Side-chain changes in a nanobody against a DUF1722 protein

The site on the DUF1722 domain-containing protein of Campylobacter pinnipediorum posed a problem of mixed chemistry. Its largely helical surface set leucine, valine and aromatic side chains among lysines and glutamates, so a binder had to cover nonpolar patches while leaving nearby charges either paired or in water. All structures and binding effects described here were inferred by computation, not observed in experiments.

Target sequence: MIRLYKQHELEKIKIYIKKNRVGIFTKNTKEKCYDFHEKENARYVWFQQYFLMQIFAYKDIFEFLQTKPSFKSLIEFHASYKYLIYSKSHKHYKQLGNIVANRSKKSLCKVLDEYKIIFLDAISLKESIAKTYNIFLHMYGYFKNYITKDEKQKILKLLNMFKQGLVSLKSVLEVLVLYIKKFDIKYLENQKILNPYPKKLEFYLYNKDLY

Starting nanobody (VHH), 126 residues: QVQLQESGGGLVAAGGSLRLSCAASGNNFNNSPFGWYRQAPGKERELVASILALGFTDYADSVKGRFTISRDNAKNTVYLAMASLKPEDTAVYYCAADFSSWGIGSFFDAEGMHYWGQGTQVTVSS

This is the structural model for those sequences.
Amino acid sequence: MIRLYKQHELEKIKIYIKKNRVGIFTKNTKEKCYDFHEKENARYVWFQQYFLMQIFAYKDIFEFLQTKPSFKSLIEFHASYKYLIYSKSHKHYKQLGNIVANRSKKSLCKVLDEYKIIFLDAISLKESIAKTYNIFLHMYGYFKNYITKDEKQKILKLLNMFKQGLVSLKSVLEVLVLYIKKFDIKYLENQKILNPYPKKLEFYLYNKDLY
Amino acid sequence: QVQLQESGGGLVAAGGSLRLSCAASGNNFNNSPFGWYRQAPGKERELVASILALGFTDYADSVKGRFTISRDNAKNTVYLAMASLKPEDTAVYYCAADFSSWGIGSFFDAEGMHYWGQGTQVTVSS
Repeated sequence: MIRLYKQHELEKIKIYIKKNRVGIFTKNTKEKCYDFHEKENARYVWFQQYFLMQIFAYKDIFEFLQTKPSFKSLIEFHASYKYLIYSKSHKHYKQLGNIVANRSKKSLCKVLDEYKIIFLDAISLKESIAKTYNIFLHMYGYFKNYITKDEKQKILKLLNMFKQGLVSLKSVLEVLVLYIKKFDIKYLENQKILNPYPKKLEFYLYNKDLY
Repeated sequence: QVQLQESGGGLVAAGGSLRLSCAASGNNFNNSPFGWYRQAPGKERELVASILALGFTDYADSVKGRFTISRDNAKNTVYLAMASLKPEDTAVYYCAADFSSWGIGSFFDAEGMHYWGQGTQVTVSS
């Protein structure tokens, strides 16, 4: 199974958010990590979006667990990661769901510890293009009846190009978010795969040559 | 620094047409989404049209069928072709760049936009 960052590598990654800056640091990363600065001497590093999704999912569960969450908030957290984890492993999402479903048999602390372990393993997996393509077809299905024949053809061509590796994950997500927002598709609005990391970080990653 | 420069505004009779241009400095905006916003006196700034890097577009209901947003990535320029203009279209029109990738509620949100042009006045006489 191909992995992005291993759990022990994630423990070495430091993420900080400070006003308009997001910094990602590691001592021994195979990927470049840099400070991002909005105004002056900003340094930008190309990051693959899949690695950013993992890093910020790691940060998200770490911060979530520090809030001393309830079972209710765990259920909501779990639901918001459905498609991000489905792009990697349906088995892991089912395992996580079983931990949440059996919560009355264990202390909250034990449930959260078990959830964390499986969640961190899940997000370390490399996504499958085939699984991600199927997720995008499913999302397209929510709004296909509200758009023109020409729009359907453009979107399906884009999804097929994604399956072939000809367009980026970012390009597909931008289009899907446009239509999900346009038609107010509430079911999809909370999915982490549609908003996996801070808006400003993307801004700096794709504007690196402006500084 | 990123700079956006609008042009093409002016006075036009109702039913007339105008074409606004937004020139972006820097070659790195070719993969970025853009929006045209407008603000009438005493009103809040509103999104009129948006265009993604791959050419997908969206329009406010008030301008659908009359306005067309397009882009020329070779010239780093975004256009707003306005036809069948009405007095209600009178406003200062702003070009804006929103380089957030995606996210419900933040994509093309005027409060979250970091790069704005200076604006160009469009006045539609009755």

Numbering ran sequentially along each chain and followed no antibody scheme. In the starting model, the binder's CDR2 loop lay against target helices around Val175 and Leu178, while CDR3 reached toward target Pro196, Tyr197 and Lys199. Each mutant was made from, and compared with, the best binder up to that point, called the parent sequence.

1. Asn31Ile replaced a polar CDR1 residue that only grazed target Lys170. With this change introduced, the predicted affinity for the target fell, and the parent sequence was kept. The mutant could not be placed reliably on the target, so no new contacts were available to explain the loss.

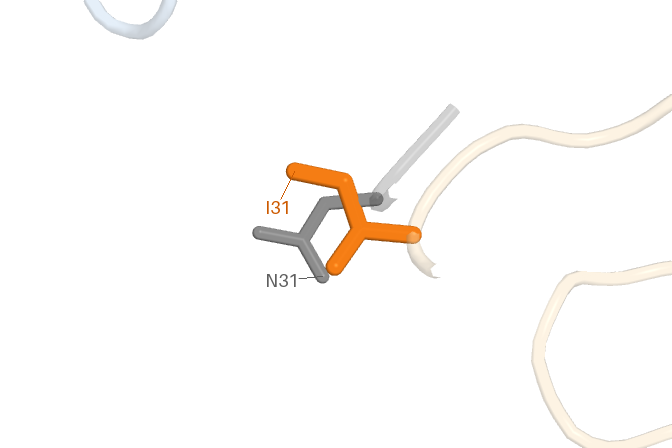
Asn31Ile, with the old side chain in gray and the new one in orange; target residues, blue in the close-ups, were too distant to be drawn here. The close-ups each come from a single predicted structure, whose polar contacts are dashed; the text counts only contacts that most of the models share.

2. Gly103Asn/Ser106Tyr altered CDR3, where the glycine had brushed target Val177 and the serine had rested against target Lys199. The predicted effect on binding was strongly favorable, and this mutant became the parent sequence. Asn103 hydrogen-bonded to target Asn195 and the backbone of target Tyr197, while Tyr106 stayed against Lys199. Binder Ile104 gained a backbone-to-backbone hydrogen bond with target Leu194, although binder Ser101 lost its bond to target Glu202. The new bonds probably fastened CDR3 along the target loop, but this mutant could not divide the credit between its two changes.

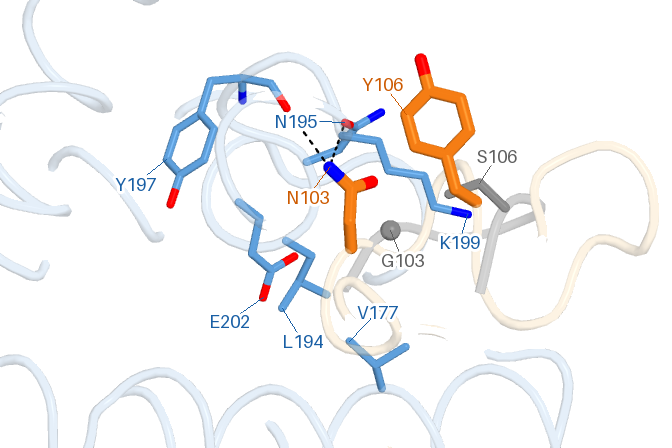
Gly103Asn/Ser106Tyr, with target Val177, Leu194, Asn195, Tyr197 and Lys199.

3. Asp58Thr removed a CDR2 carboxylate that lay against target Leu178 and Lys182. Built into the parent sequence, the change greatly loosened predicted binding and was dropped. Thr58 still met Leu178 but no longer reached Lys182. A negative charge near that lysine may have supplied an attraction that neutral threonine could not.

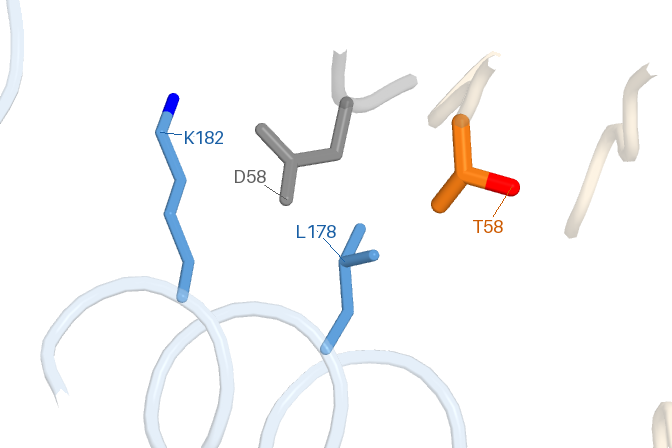
Asp58Thr beside target Leu178 and Lys182.

4. Trp102Tyr put a smaller aromatic ring in CDR3. The tryptophan had contacted target Lys170, Leu173, Glu174, Leu194, Pro196 and Tyr197 and hydrogen-bonded to target Glu202. Note on Trp102Tyr: computed binding went down sharply, and the change was discarded. No dependable bound arrangement emerged. Tyrosine probably could not reproduce the broad packing surface and hydrogen-bond geometry of the indole.

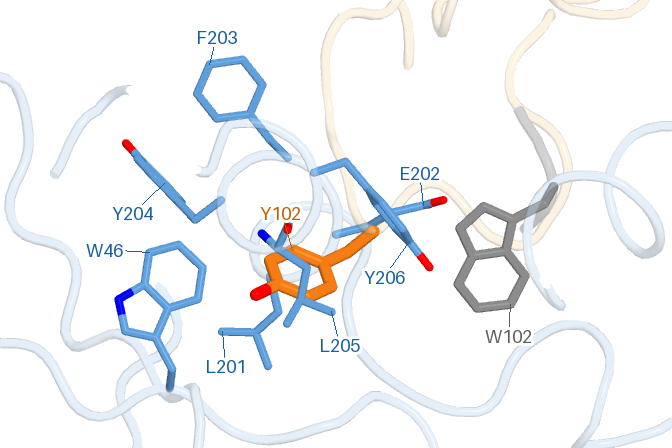
Trp102Tyr laid onto the parent's pose, with target Trp46, Leu201, Glu202, Phe203 and Tyr206.

5. Ser101Leu enlarged a CDR3 residue in marginal contact with target Glu174. The binder bearing it was predicted to engage the target far less tightly than the parent sequence, which was retained. The binder shifted, leaving Leu101 just touching target Lys170. The salt bridge from binder Asp98 to target Lys199 disappeared, as did the packing of binder Trp102 against target Leu173. Position 101 apparently influenced how the surrounding loop sat.

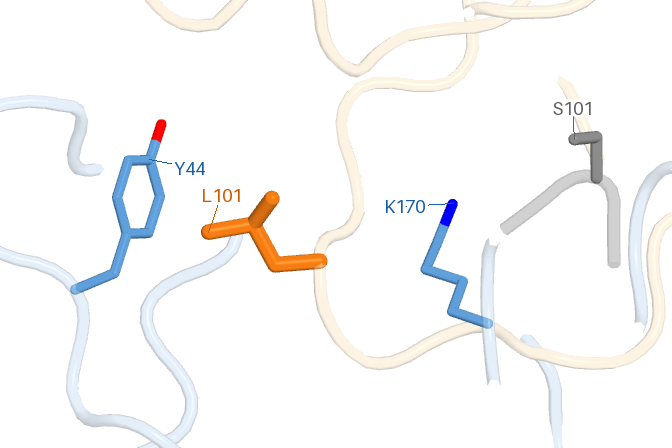
Ser101Leu, with the parent laid onto the mutant's pose, near target Tyr44 and Lys170.

6. Asn27Ser shortened a CDR1 side chain that skimmed target Asp209. With serine in place, modelled affinity held about steady, and the parent sequence stood. Ser27 made no persistent target contact, suggesting that this position lay at the margin of the interface.

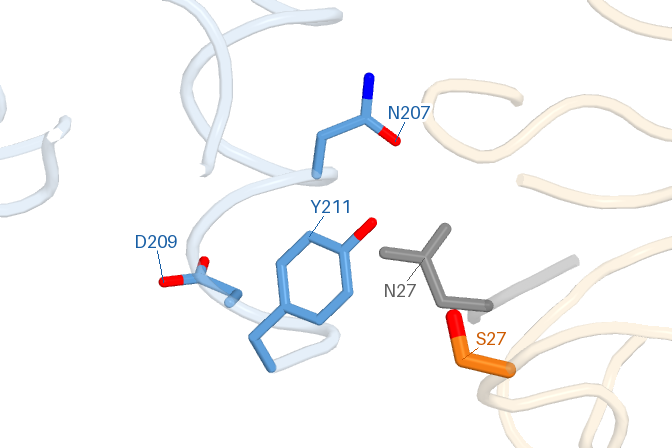
Asn27Ser with target Asn207, Asp209 and Tyr211.

7. Gly112Ile added a branched side chain where CDR3 had only brushed target Lys199. Its computed effect on binding was essentially null, and it was not adopted. Ile112 settled against Lys199, and binder Leu54 gained contact with target Leu158. The added packing evidently brought no net benefit, for reasons the contacts did not reveal.

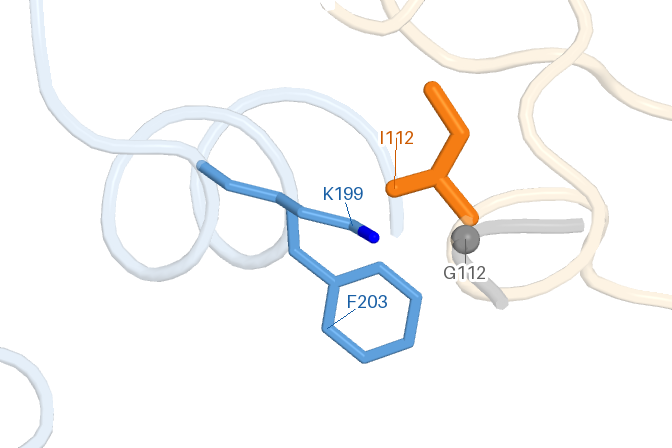
Gly112Ile, with the parent laid onto the mutant's pose, beside target Lys199 and Phe203.

8. Asn103Asp/Ile104Val changed adjacent CDR3 residues. The asparagine had hydrogen-bonded to target Asn195 and Tyr197, and the isoleucine had nestled among target Val177, Ile180, Lys181, Glu189 and Leu194. Introduced into the parent sequence, the pair severely loosened predicted binding and was set aside. The mutant had no well-defined position on the target. Aspartate lacks the amide's hydrogen-bond donor and valine offers less nonpolar surface, so either or both could have been responsible.

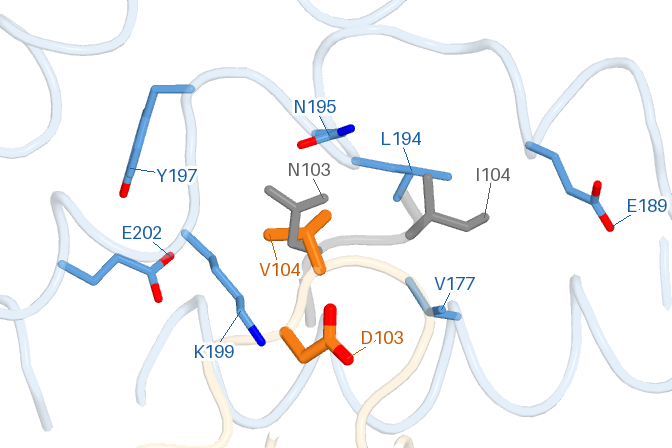
Asn103Asp/Ile104Val among target Val177, Glu189, Leu194, Asn195 and Tyr197.

9. Ser101Ala removed only the hydroxyl from the serine that grazed target Glu174. Note on Ser101Ala: predicted binding went down steeply, so serine stayed. The binder moved, with Ala101 lightly touching target Lys170. Binder Phe107 and Phe108 found new contacts, but binder Asn103 lost its hydrogen bond to the backbone of target Tyr197. Since alanine and leucine both displaced the binder, bulk alone was an unlikely cause, and the hydroxyl may have helped shape CDR3.

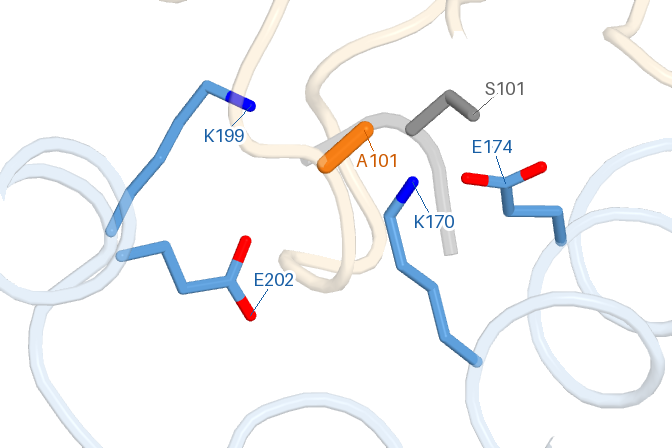
Ser101Ala, with the parent laid onto the mutant's pose, among target Lys170, Glu174, Lys199 and Glu202.

10. Gly105Asn gave an amide side chain to a CDR3 position that scarcely reached target Asn195. This mutant was predicted to engage the target more tightly than the parent sequence, and replaced it. Asn105 lay against Asn195, while binder Trp102 lost contact with target Lys170 and binder Asn103 lost its bond to target Tyr197. Fuller contact with the polar target loop, or reduced backbone flexibility, may have outweighed those losses.

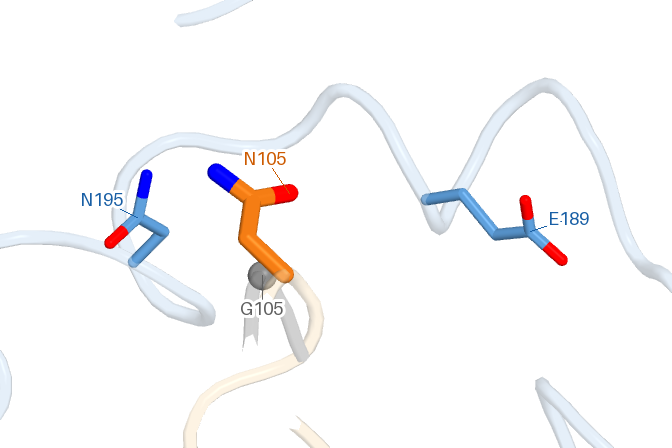
Gly105Asn beside target Glu189 and Asn195.

11. Pro33Ser replaced a CDR1 proline in faint contact with target Glu174. With the change introduced, predicted affinity rose, and Ser33 was carried forward. The serine itself touched Glu174 just as lightly, but binder Ser101 now lay against that glutamate and hydrogen-bonded to it through its own backbone. A backbone bond from binder Gly112 to target Lys199 was lost. The benefit seemed indirect, with removal of the proline ring perhaps letting CDR3 settle against the helix.

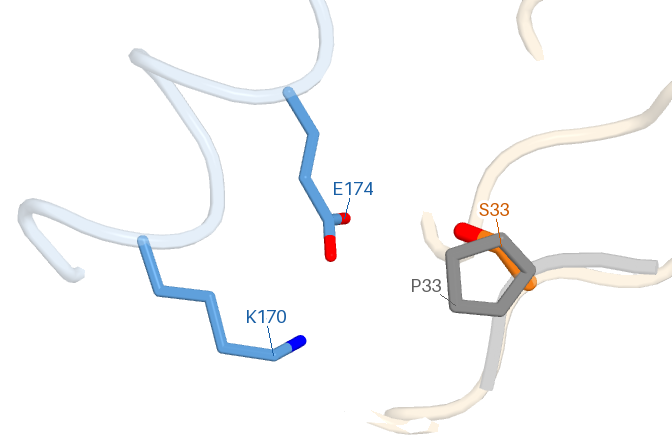
Pro33Ser near target Lys170 and Glu174.

12. Phe107Met substituted a flexible chain for a CDR3 ring that covered target Val177, Leu178 and Lys181. Its modelled effect on binding was unfavorable, and phenylalanine was kept. Met107 reached the same residues as well as target Glu174, but binder Ser101 lost its packing and backbone bond there. The rigid, flat ring probably fitted this helical face better, even though methionine touched more of it.

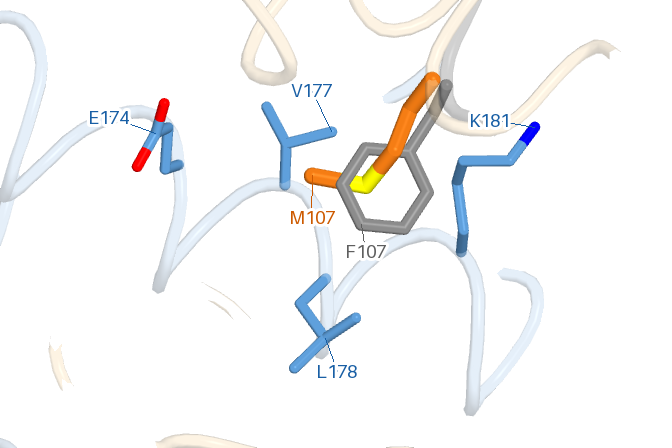
Phe107Met against target Glu174, Val177, Leu178 and Lys181.

13. Ser33Arg placed a long, positive side chain where serine had hardly met target Glu174. Built into the parent sequence, it roughly preserved predicted binding and was not taken forward. Arg33 formed a salt bridge with Glu174 but also approached the like charge of target Lys199, and the binder lost backbone hydrogen bonds to target Lys170 and Lys199. These effects plausibly cancelled. The similar showing of serine and arginine fitted the idea that losing proline was what had mattered.

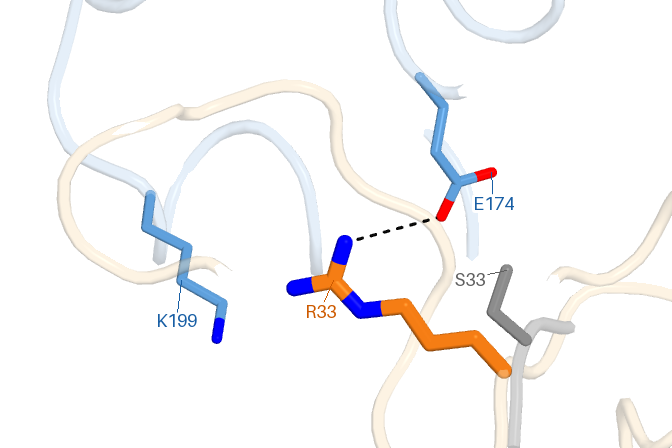
Ser33Arg with target Glu174 and Lys199.

14. Asp98Asn neutralized the CDR3 residue that formed a salt bridge with target Lys199. Note on Asp98Asn: computed binding went down, and aspartate remained. Asn98 had no lasting target contact, and backbone hydrogen bonds from binder Phe99, Ser100 and Ser101 to the target also vanished. Because the two side chains are nearly the same size, the charge was probably what had held this stretch in place.

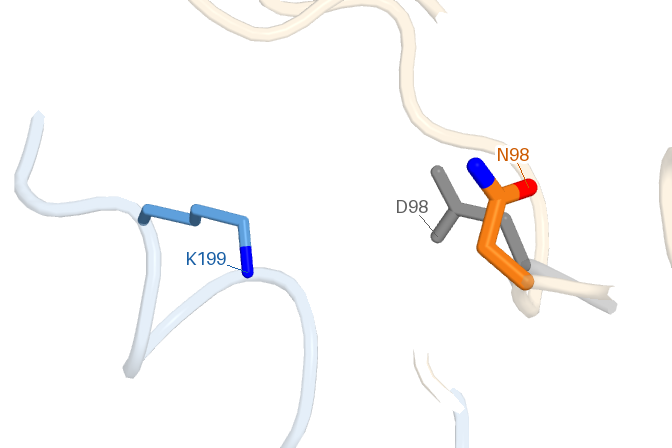
Asp98Asn beside target Lys199.

15. Ser101Lys/Trp102Asn replaced both the serine whose backbone bonded to target Glu174 and the tryptophan lodged among target Leu173, Leu194, Pro196 and Tyr197. The binder bearing the pair was expected to engage the target far less tightly than the parent sequence, and was discarded. Its placement was too uncertain to assign contacts. Both positions had been sensitive when changed singly, so neither could take the blame alone.

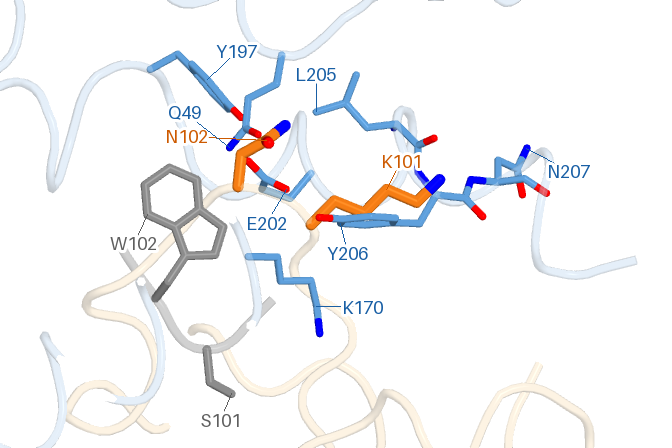
Ser101Lys/Trp102Asn laid onto the parent's pose, with target Gln49, Lys170, Tyr197, Glu202 and Tyr206.

16. Asn103Gly restored the starting glycine while leaving binder Tyr106 in place. In the current parent sequence, the asparagine bonded to target Asn195 and, once more, to the backbone of target Tyr197. With glycine back, predicted affinity fell sharply, so Asn103 was retained. The binder shifted, and Gly103 only grazed target Lys170. Binder Asp109 took over from Asp98 as the salt-bridge partner of target Lys199. This supported an anchoring role for Asn103, although the separate contribution of Tyr106 remained unknown.

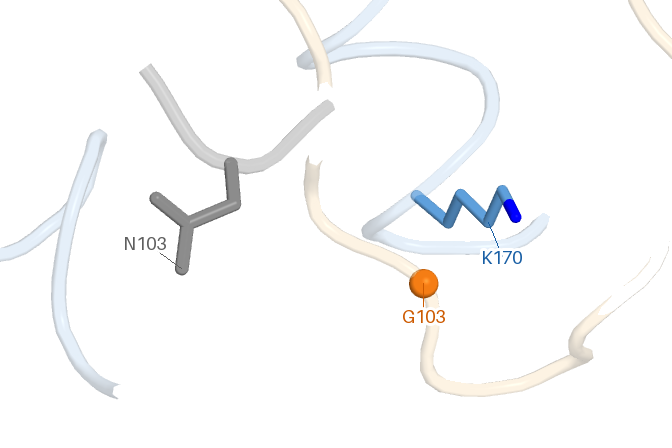
Asn103Gly, with the parent laid onto the mutant's pose, near target Lys170.

17. Ile104Leu moved the branch point of the side chain seated among target Val177, Ile180, Lys181, Glu189 and Leu194. The predicted effect on binding was unfavorable, and isoleucine stayed. Leu104 kept the backbone hydrogen bond with Leu194 but lost contact with Val177 and Ile180. As the two residues are isomers, the preference probably reflected shape more than hydrophobicity.

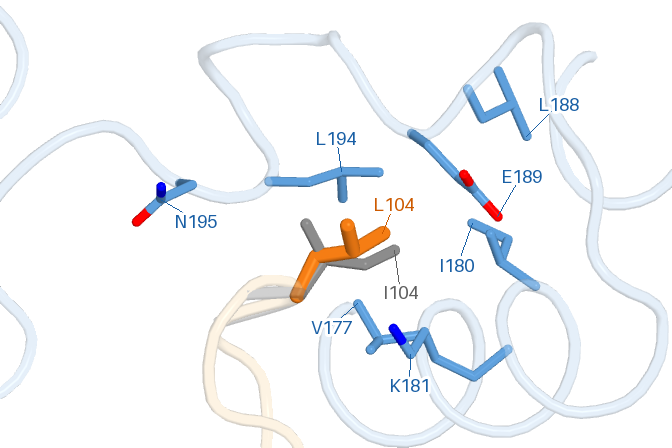
Ile104Leu among target Val177, Ile180, Lys181, Glu189 and Leu194.

18. Tyr115Trp enlarged a CDR3 aromatic residue in glancing contact with target Phe203. Placed in the parent sequence, it approximately preserved modelled binding and was not adopted. Trp115 found no consistent target contact, while binder Phe99 gained packing against target Tyr206. Position 115 appeared too peripheral for a larger ring to help.

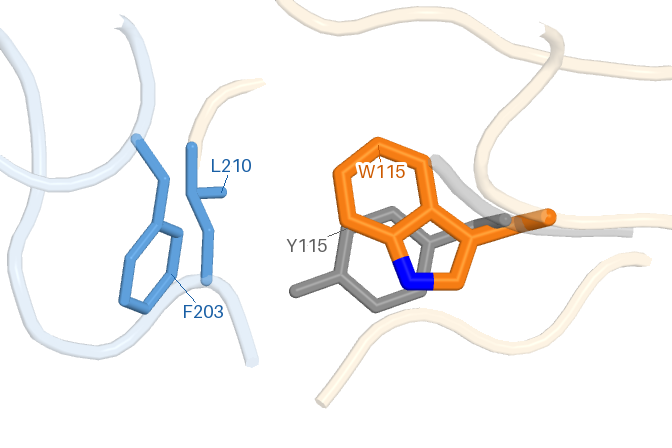
Tyr115Trp near target Phe203 and Leu210.

The best design overall was mutant 11, which carried Pro33Ser/Gly103Asn/Gly105Asn/Ser106Tyr. Its predicted binding was far better than that of the starting nanobody, and its interface was modelled with confidence.

Final sequence: QVQLQESGGGLVAAGGSLRLSCAASGNNFNNSSFGWYRQAPGKERELVASILALGFTDYADSVKGRFTISRDNAKNTVYLAMASLKPEDTAVYYCAADFSSWNINYFFDAEGMHYWGQGTQVTVSS

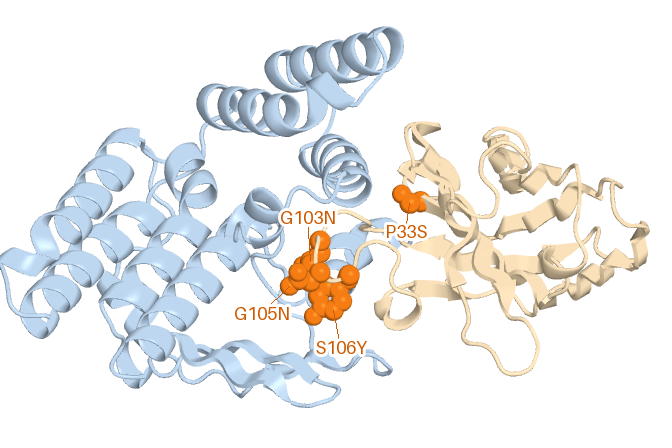
The whole final complex, with the target in pale blue, the binder in pale orange and the side chains that differed from the start as orange spheres.

The predictions favored a binder whose CDR3 carried most of the interface, from position 98 to 107. For packing, they preferred tryptophan at 102 against target Leu173, Leu194, Pro196 and Tyr197, isoleucine at 104 reaching target Val177 and Ile180, and phenylalanine at 107 over target Val177, Leu178 and Lys181. For polar contacts, they preferred a negative charge at 98 opposite target Lys199, serine at 101 beside target Glu174, and asparagines at 103 and 105 against target Asn195. Tyrosine at 106 lay against Lys199 but was never tested alone.

Outside CDR3, the predictions favored aspartate at binder position 58 near target Lys182, and serine or arginine over proline at 33. Binder Leu52, Leu54 and Phe56 covered the target helices, though they were not varied. Changes at binder positions 27, 112 and 115 made little computed difference. The changes to avoid, on these predictions, were isoleucine at 31, leucine or alanine at 101, glycine at 103, loss of charge at 58 or 98, and seemingly conservative swaps at 102, 104 and 107, where this target appeared to select for side-chain shape as well as nonpolar character.